# Fitting a helical minibinder to a bAvd-like domain

A helical surface that mixes leucines and aromatic rings with glutamines, glutamates and arginines poses a chemical problem: a binder must cover the greasy groups without stripping the polar ones of their hydrogen-bond partners. Here that surface belongs to a bacterial bAvd-like domain-containing protein, and the binder is a 73-residue helical minibinder.

Target sequence: MNHIPIFAKTYDLLLWLTPTTLKYPREHRFALALRTQQAAFEFNELIVLARKTRDKRDLLLRADARLEQVRLYLRLAHDLKLLNLRQYEYAGRLVAEIGALLGDWMQRVGAQPRGGNDEPR

Starting binder sequence: MLTREEVLRTFRESPRLLFAFGRVVAAAAAVFQGLGDPEAFRESVRKLEEVLRSLSPEERSFALQAIYVHRFQ

Computed backbone of the complex, before any changes:
């Protein structure tokens, strides 16, 4: 039941990302493609578990880290020319929408990892 | 054995089989990440075994075929 937007948009991401990364050239399938798939599917598992768990803070923080990995790996895929600009812009918008919904959820729960992103980059 | 086209079509037609593939591929990736740490490796292998055991025969067969087809073809 995907009446809740974060779950519906995450499903859309997985449905797009899975075939897209599986089409990467062979030299990237076991490395970058696999790592991207792992991050995205682990993100989904974490938000599903967070919905079912009273103390959600750690789960949502871990989900946020996985979403950041997805963002990074998609950027790298674009830099390596594995995604064209339209693919990268589509994925970027979808990840941004999911991130905004996650951020709202984290704020309601009192978990705010993005509040002072002062770490070196 | 399924073809690449049959695998891709199955992802569109079956959310259940898409998620079965995702659970297996995520657990398998964790095993590779644990290779330098014996405790992490053992836990990752235990988790992968648990995932495989939790799947129906159809789910397991599809997930393994999808990984094989895209890894080696």
């Amino acid at each position: 039941m995907n009446h809740i937007p974060i779950f519906a948009k995450t499903y859309d991401l997985l449905l797009w990302l899975t075939p897209t990364t599986l089409k990467y050239p062979r030299e990237h399938r076991f490395a970058l493609a696999l790592r991207t798939q792992q991050a995205a599917f682990e993100f989904n598992e974490l938000i599903v578990l967070a919905r079912k768990t009273r103390d959600k803070r750690d789960l949502l923080l871990r989900a946020d880290a996985r979403l950041e990995q997805v963002r990074l790996y998609l950027r790298l895929a674009h830099d390596l020319k594995l995604l064209n600009l339209r693919q990268y812009e589509y994925a970027g918008r979808l990840v941004a929408e999911i991130g905004a919904l996650l951020g709202d959820w984290m704020q309601r729960v009192g978990a705010q990892p993005r509040g002072g992103n002062d770490e070196p980059r | 054995m399924l073809t690449r086209e049959e695998v891709l079509r199955t992802f569109r037609e079956s959310p259940r089989l898409l998620f079965a593939f995702g659970r297996v591929v995520a657990a398998a990736a964790a095993v590779f990440q644990g290779l330098g740490d014996p405790e992490a490796f053992r836990e990752s292998v235990r988790k992968l075994e648990e995932v495989l055991r939790s799947l129906s025969p159809e789910e397991r067969s599809f997930a393994l075929q999808a990984i094989y087809v895209h890894r080696f073809q």

All structures are computed, and each verdict on binding is a prediction drawn from a modeled interface rather than a measurement.

## Serine in place of Leu18

Leu18, in the binder's second helix, rests against target Leu15, Thr18 and Phe41. With serine in its place, the mutant is predicted to bind far less well than the starting design. No reliable bound structure emerges, probably because a small hydroxyl side chain cannot cover this largely nonpolar patch.

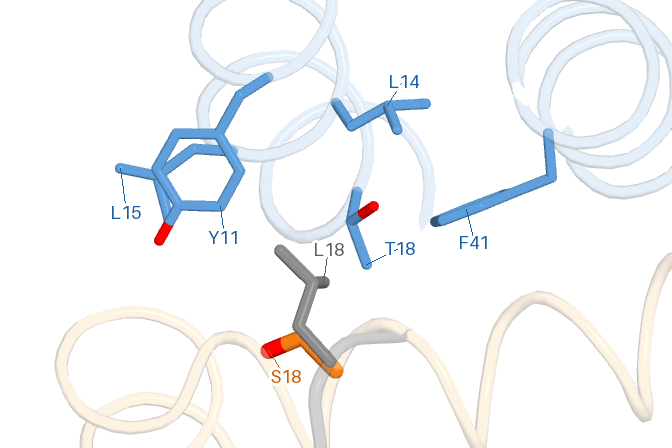
Serine (orange) in place of Leu18 (gray), overlaid on the earlier pose, with target Leu15, Thr18 and Phe41 (blue). Dashes in these pictures mark polar contacts in a single prediction; the description keeps to bonds found in a majority of the models.

## Arginine in place of Phe32

Farther along helix 2, Phe32 lies against target Leu34. Swapped into the starting design, arginine severely impairs predicted binding. The mutant has no well-defined placement, and a charged group is presumably a poor partner for leucine.

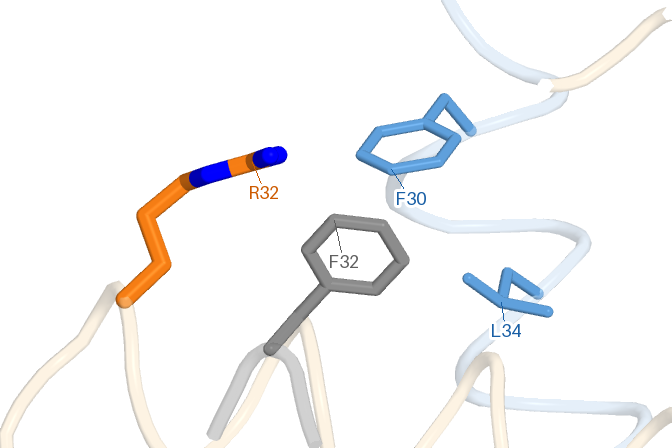
Arginine in place of Phe32, overlaid on the earlier pose, near target Phe30 and Leu34.

## Valine in place of Phe32

Valine offers target Leu34 a smaller nonpolar neighbor than Phe32. The computed call is strongly unfavorable. Again the binder's placement is uncertain, suggesting that this position needs the ring's size or shape as well as its hydrophobicity.

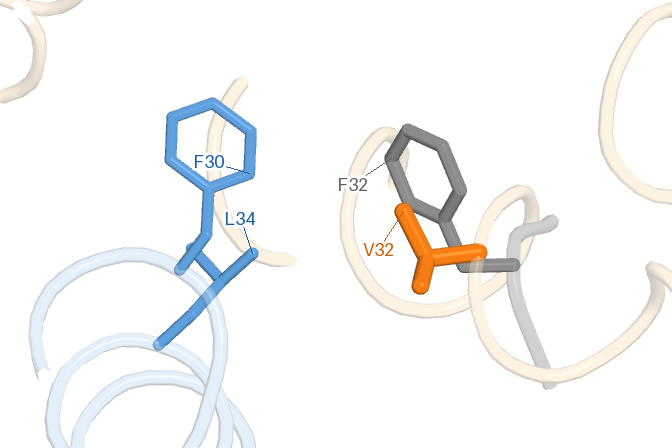
Valine in place of Phe32, near target Phe30 and Leu34.

## Isoleucine in place of Ala26

Ala26, midway along helix 2, touches target Gln38. With isoleucine here, predicted binding moves sharply upward. Ile26 reaches target Phe41, Glu42 and Glu45, while binder Leu18 gains contact with target Tyr11. The larger side chain likely fills space beside the ring and the glutamates' methylene groups. This mutant becomes the best design so far.

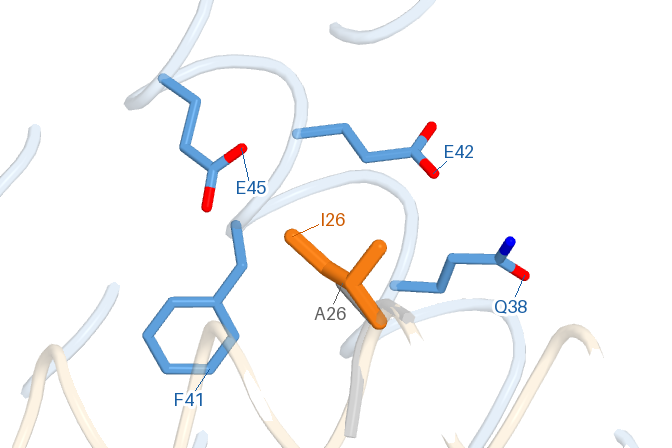
Isoleucine in place of Ala26, with target Gln38, Phe41, Glu42 and Glu45.

## Isoleucine in place of Leu18

Leu18 now meets target Tyr11, Thr18 and Phe41. With its isomer in place, the binder is expected to fall far short of the best design so far. Ile18 keeps target Phe41 but trades the others for Leu14 and Leu15. Size is unchanged, so the position of the branch probably matters.

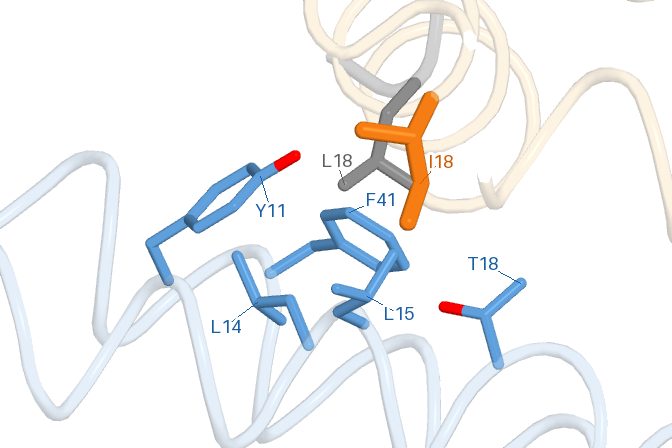
Isoleucine in place of Leu18, with target Tyr11, Leu14, Leu15, Thr18 and Phe41.

## Histidine in place of Arg23

Arg23, in helix 2, only grazes target Glu45. Substituting histidine greatly weakens modeled binding. His23 does form a hydrogen bond to that glutamate, so the contacts alone do not explain the loss. Giving up a positive charge near an acidic patch may contribute.

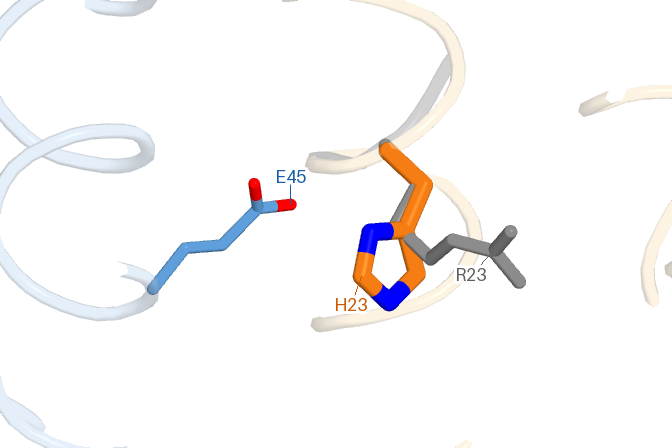
Histidine in place of Arg23, beside target Glu45.

## Isoleucine in place of Leu8

Leu8, in helix 1, sits on target Pro19. For isoleucine here, the prediction is strongly unfavorable. Ile8 keeps that contact and adds target Leu15, and binder Arg23 gains a salt bridge to target Glu45. However, binder Pro15, Phe19 and Arg71 lose target Tyr11, Leu14 and Phe30, respectively. The new branching seems to shift the whole binder.

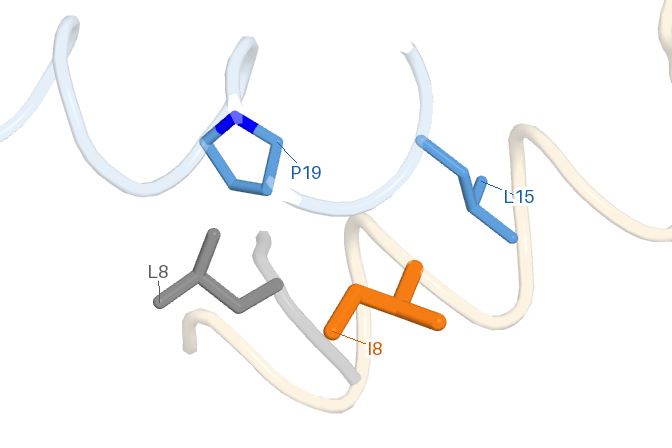
Isoleucine in place of Leu8, with the earlier binder overlaid on the new pose, near target Leu15 and Pro19.

## Leucine in place of His70

In the starting complex, His70 of helix 4 touches target Leu22, and its backbone hydrogen-bonds to target Arg29. With leucine, predicted binding heads steeply downward. Leu70 retains the packing but lacks the hydrogen bond, so histidine may help position this stretch of backbone.

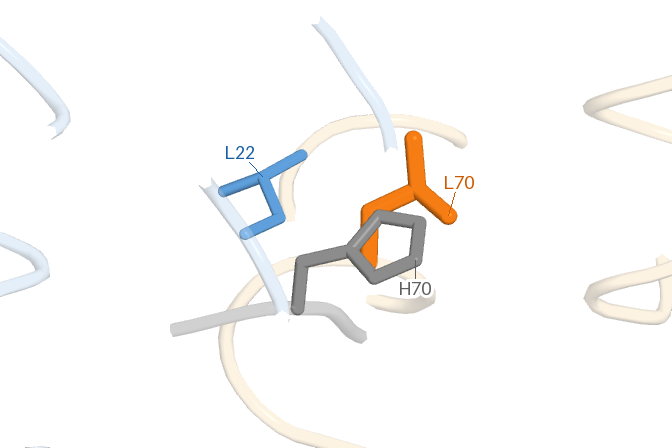
Leucine in place of His70, beside target Leu22.

## Methionine in place of Ile26

Ile26 spans target Phe41, Glu42 and Glu45. With methionine in place, the binder is predicted to underperform the best design so far. Met26 loses target Glu45, although binder Phe19 picks up target Phe41. A flexible chain perhaps fills this space less snugly than isoleucine, which stays.

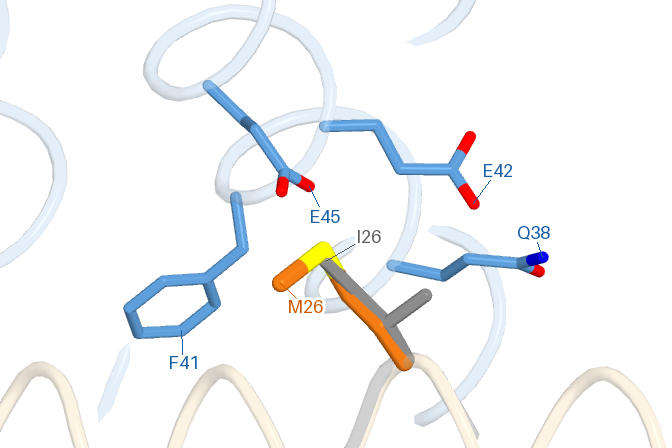
Methionine in place of Ile26, with target Phe41, Glu42 and Glu45.

## Phenylalanine in place of Ile67

Ile67, in helix 4, makes no consistent contact with the target. Swapped into the best design so far, phenylalanine greatly boosts predicted binding. The ring only brushes target Leu34, but binder Arg4 and Leu8 now reach target Leu22, and binder Val25 meets target Gln38. Binder Phe19 loses target Leu14. The benefit is plausibly indirect, with the ring adjusting how the binder's helices sit. Phe67 is carried forward with Ile26.

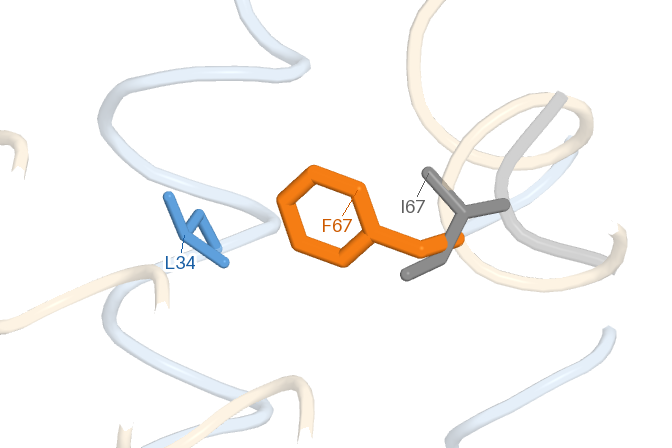
Phenylalanine in place of Ile67, near target Leu34.

## Valine in place of Phe11

Phe11, in helix 1, leans on target Thr18. The computed verdict on valine is strongly unfavorable. Val11 keeps that contact, but binder Arg4 leaves target Leu22, binder Phe21 leaves target Phe41, and binder Arg71 loses its hydrogen bond to the backbone of target Arg29. A short side chain branched at its beta carbon may seat helix 1 differently.

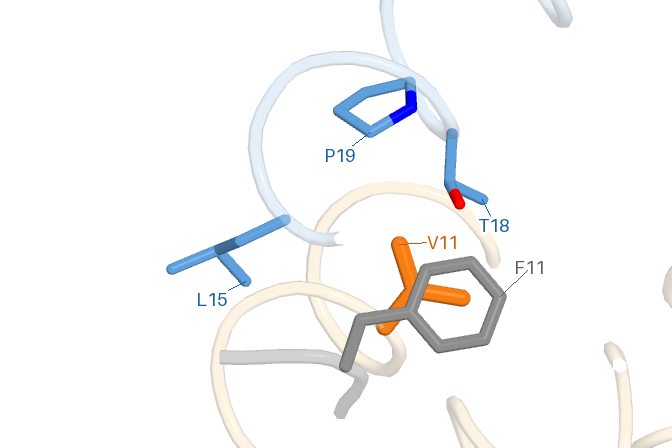
Valine in place of Phe11, with target Leu15, Thr18 and Pro19.

## Lysine in place of Leu18

Leu18 currently contacts the rings of target Tyr11 and Phe41. With lysine, expected binding drops sharply. No dependable pose is found, consistent with the cost of burying a charge in a nonpolar patch.

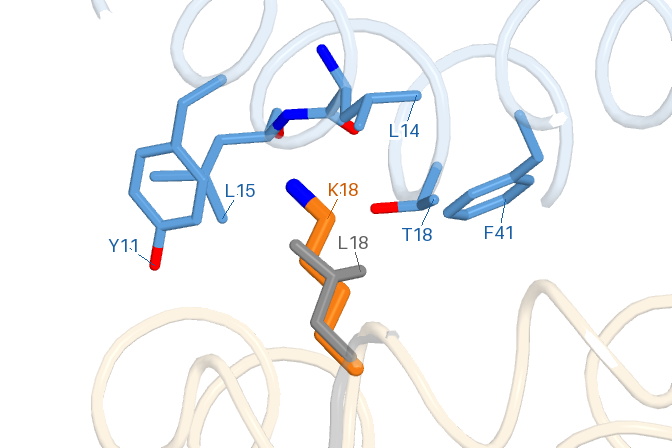
Lysine in place of Leu18, overlaid on the earlier pose, with target Tyr11 and Phe41.

## Phenylalanine in place of Arg71

Arg71, in helix 4, lies along target Phe30 and Leu34 and hydrogen-bonds to target Gln37 and the backbone of target Arg29. With phenylalanine in place, the binder is predicted to trail the best design so far by a wide margin. Its placement becomes uncertain, probably because a ring can offer packing but cannot replace arginine's hydrogen bonds.

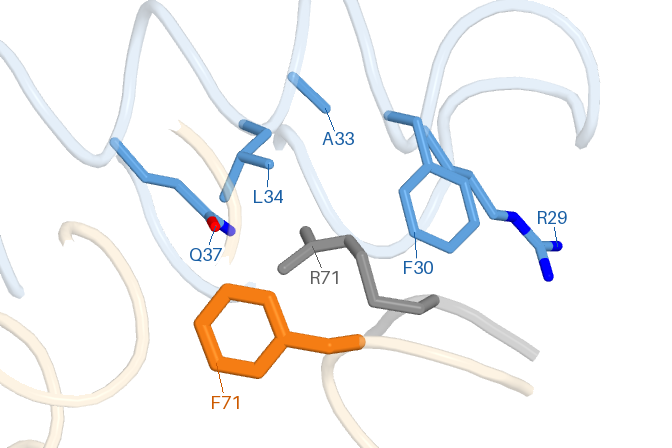
Phenylalanine in place of Arg71, overlaid on the earlier pose, with target Arg29, Phe30, Leu34 and Gln37.

## Isoleucine in place of Phe11

Isoleucine replaces the Phe11 ring beside target Thr18 with an aliphatic chain. The substitution impairs modeled binding. Ile11 touches target Thr18 and Pro19, and binder His70 gains a hydrogen bond to the backbone of target Arg29. Yet binder Arg4, Val25 and Phe32 lose target Leu22, Gln38 and Leu34, respectively. As with valine, beta branching may be the difficulty, though the penalty is smaller.

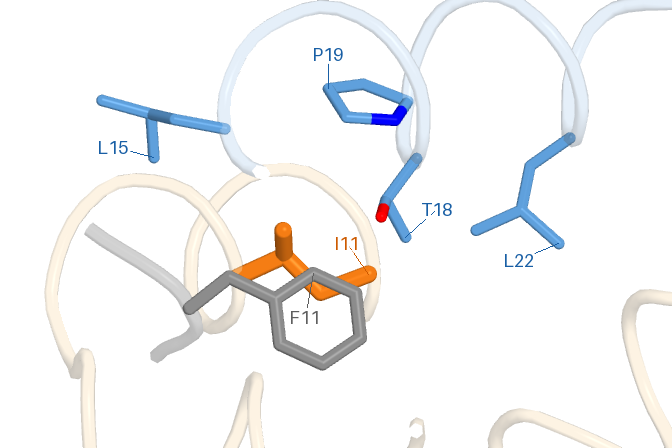
Isoleucine in place of Phe11, with target Leu15, Thr18, Pro19 and Leu22.

## Asparagine in place of Arg4

Arg4, in helix 1, touches target Leu22 and hydrogen-bonds to its backbone, while lying near the like charge of target Arg29. For neutral asparagine, the predicted effect is strongly unfavorable. Asn4 contacts and hydrogen-bonds to target Lys23 instead. Despite some new packing elsewhere, binder Leu8 loses target Leu22, and binder Arg71 loses target Phe30 and the bond to target Arg29. Arginine's reach apparently outweighs any repulsion.

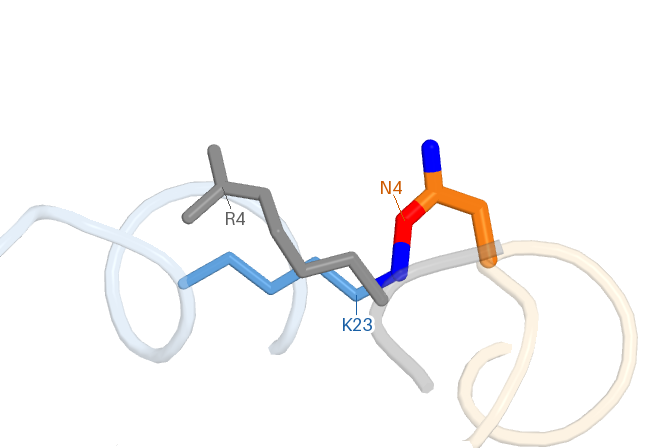
Asparagine in place of Arg4, with the earlier binder overlaid on the new pose, near target Lys23.

## Glutamine in place of Phe11

Glutamine puts a polar amide where Phe11 meets target Thr18. The direction of predicted binding is upward. Gln11 only skims target Leu15 and Thr18, while binder Val69 gains contact with target Leu22. These contacts explain little, but glutamine suits a helix and lacks the beta branch of valine and isoleucine, which may let its neighbors settle. Gln11 is kept.

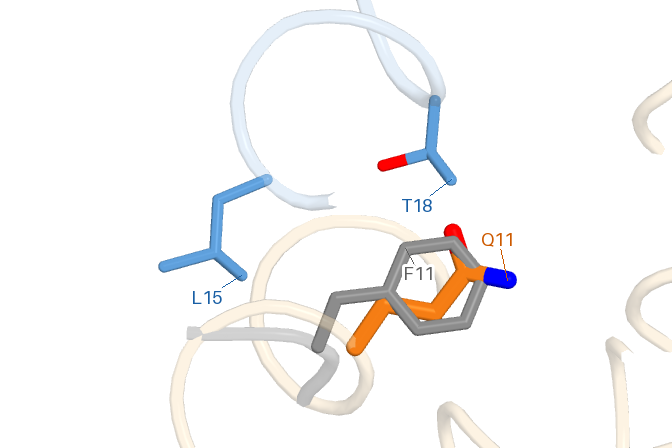
Glutamine in place of Phe11, near target Leu15 and Thr18.

## Proline in place of Gly22

Gly22, within helix 2, makes glancing contact with target Phe41. With proline in place, the binder is expected to fare far worse than the best design so far. No clear bound arrangement results. Proline lacks a backbone amide hydrogen and probably distorts the helix or crowds the target.

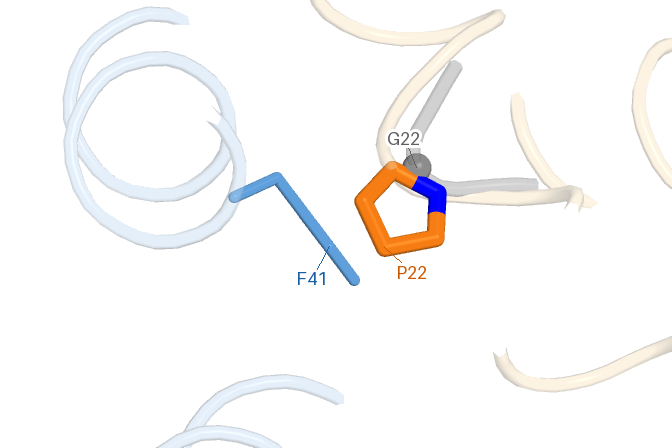
Proline in place of Gly22, overlaid on the earlier pose, beside target Phe41.

## Leucine in place of Gly22

Leucine adds a nonpolar side chain where Gly22 approaches target Phe41. Swapped into the best design so far, it severely reduces predicted binding. The pose is again unresolved. Since leucine is comfortable in helices, lack of room is the simplest explanation for both substitutions.

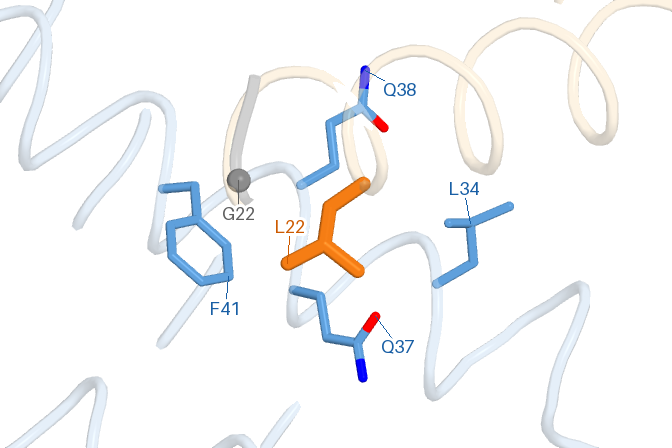
Leucine in place of Gly22, with target Leu34, Gln37, Gln38 and Phe41.

## The best design and what the target favors

The best design overall carries glutamine in place of Phe11, isoleucine in place of Ala26 and phenylalanine in place of Ile67. It is predicted to bind far better than the start, with a confidently modeled interface.

Final binder sequence: MLTREEVLRTQRESPRLLFAFGRVVIAAAAVFQGLGDPEAFRESVRKLEEVLRSLSPEERSFALQAFYVHRFQ

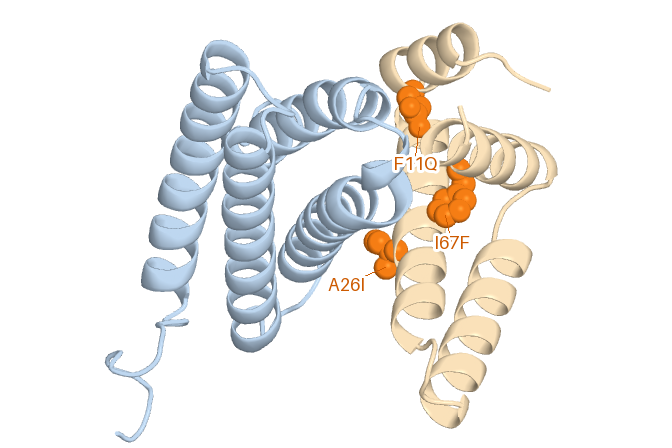
The final complex, with the target pale blue, the binder pale orange and the substituted Gln11, Ile26 and Phe67 as orange spheres.

Along binder helix 2, the predictions favor closely fitted nonpolar side chains: Leu18 against target Tyr11 and Phe41, Ile26 against target Phe41, Glu42 and Glu45, and Phe32, which now meets target Phe30. Glycine is preferred at binder position 22, where space seems tight, and arginine at position 23.

On the flanking helices, they favor residues that combine packing with polar groups. Binder Arg4 joins Leu8 on target Leu22, while binder His70 and Arg71 cover nonpolar surface and hydrogen-bond to target Gln37. Binder Gln11 and Phe67 are favored despite scant direct contact, so peripheral positions also deserve attention.

The predictions argue against placing charge on the nonpolar patches, shrinking binder Phe32, and making His70 or Arg71 purely hydrophobic. They also disfavor beta branching at binder positions 8, 11 and 18. On this surface, even exchanging leucine for isoleucine can carry a large predicted cost.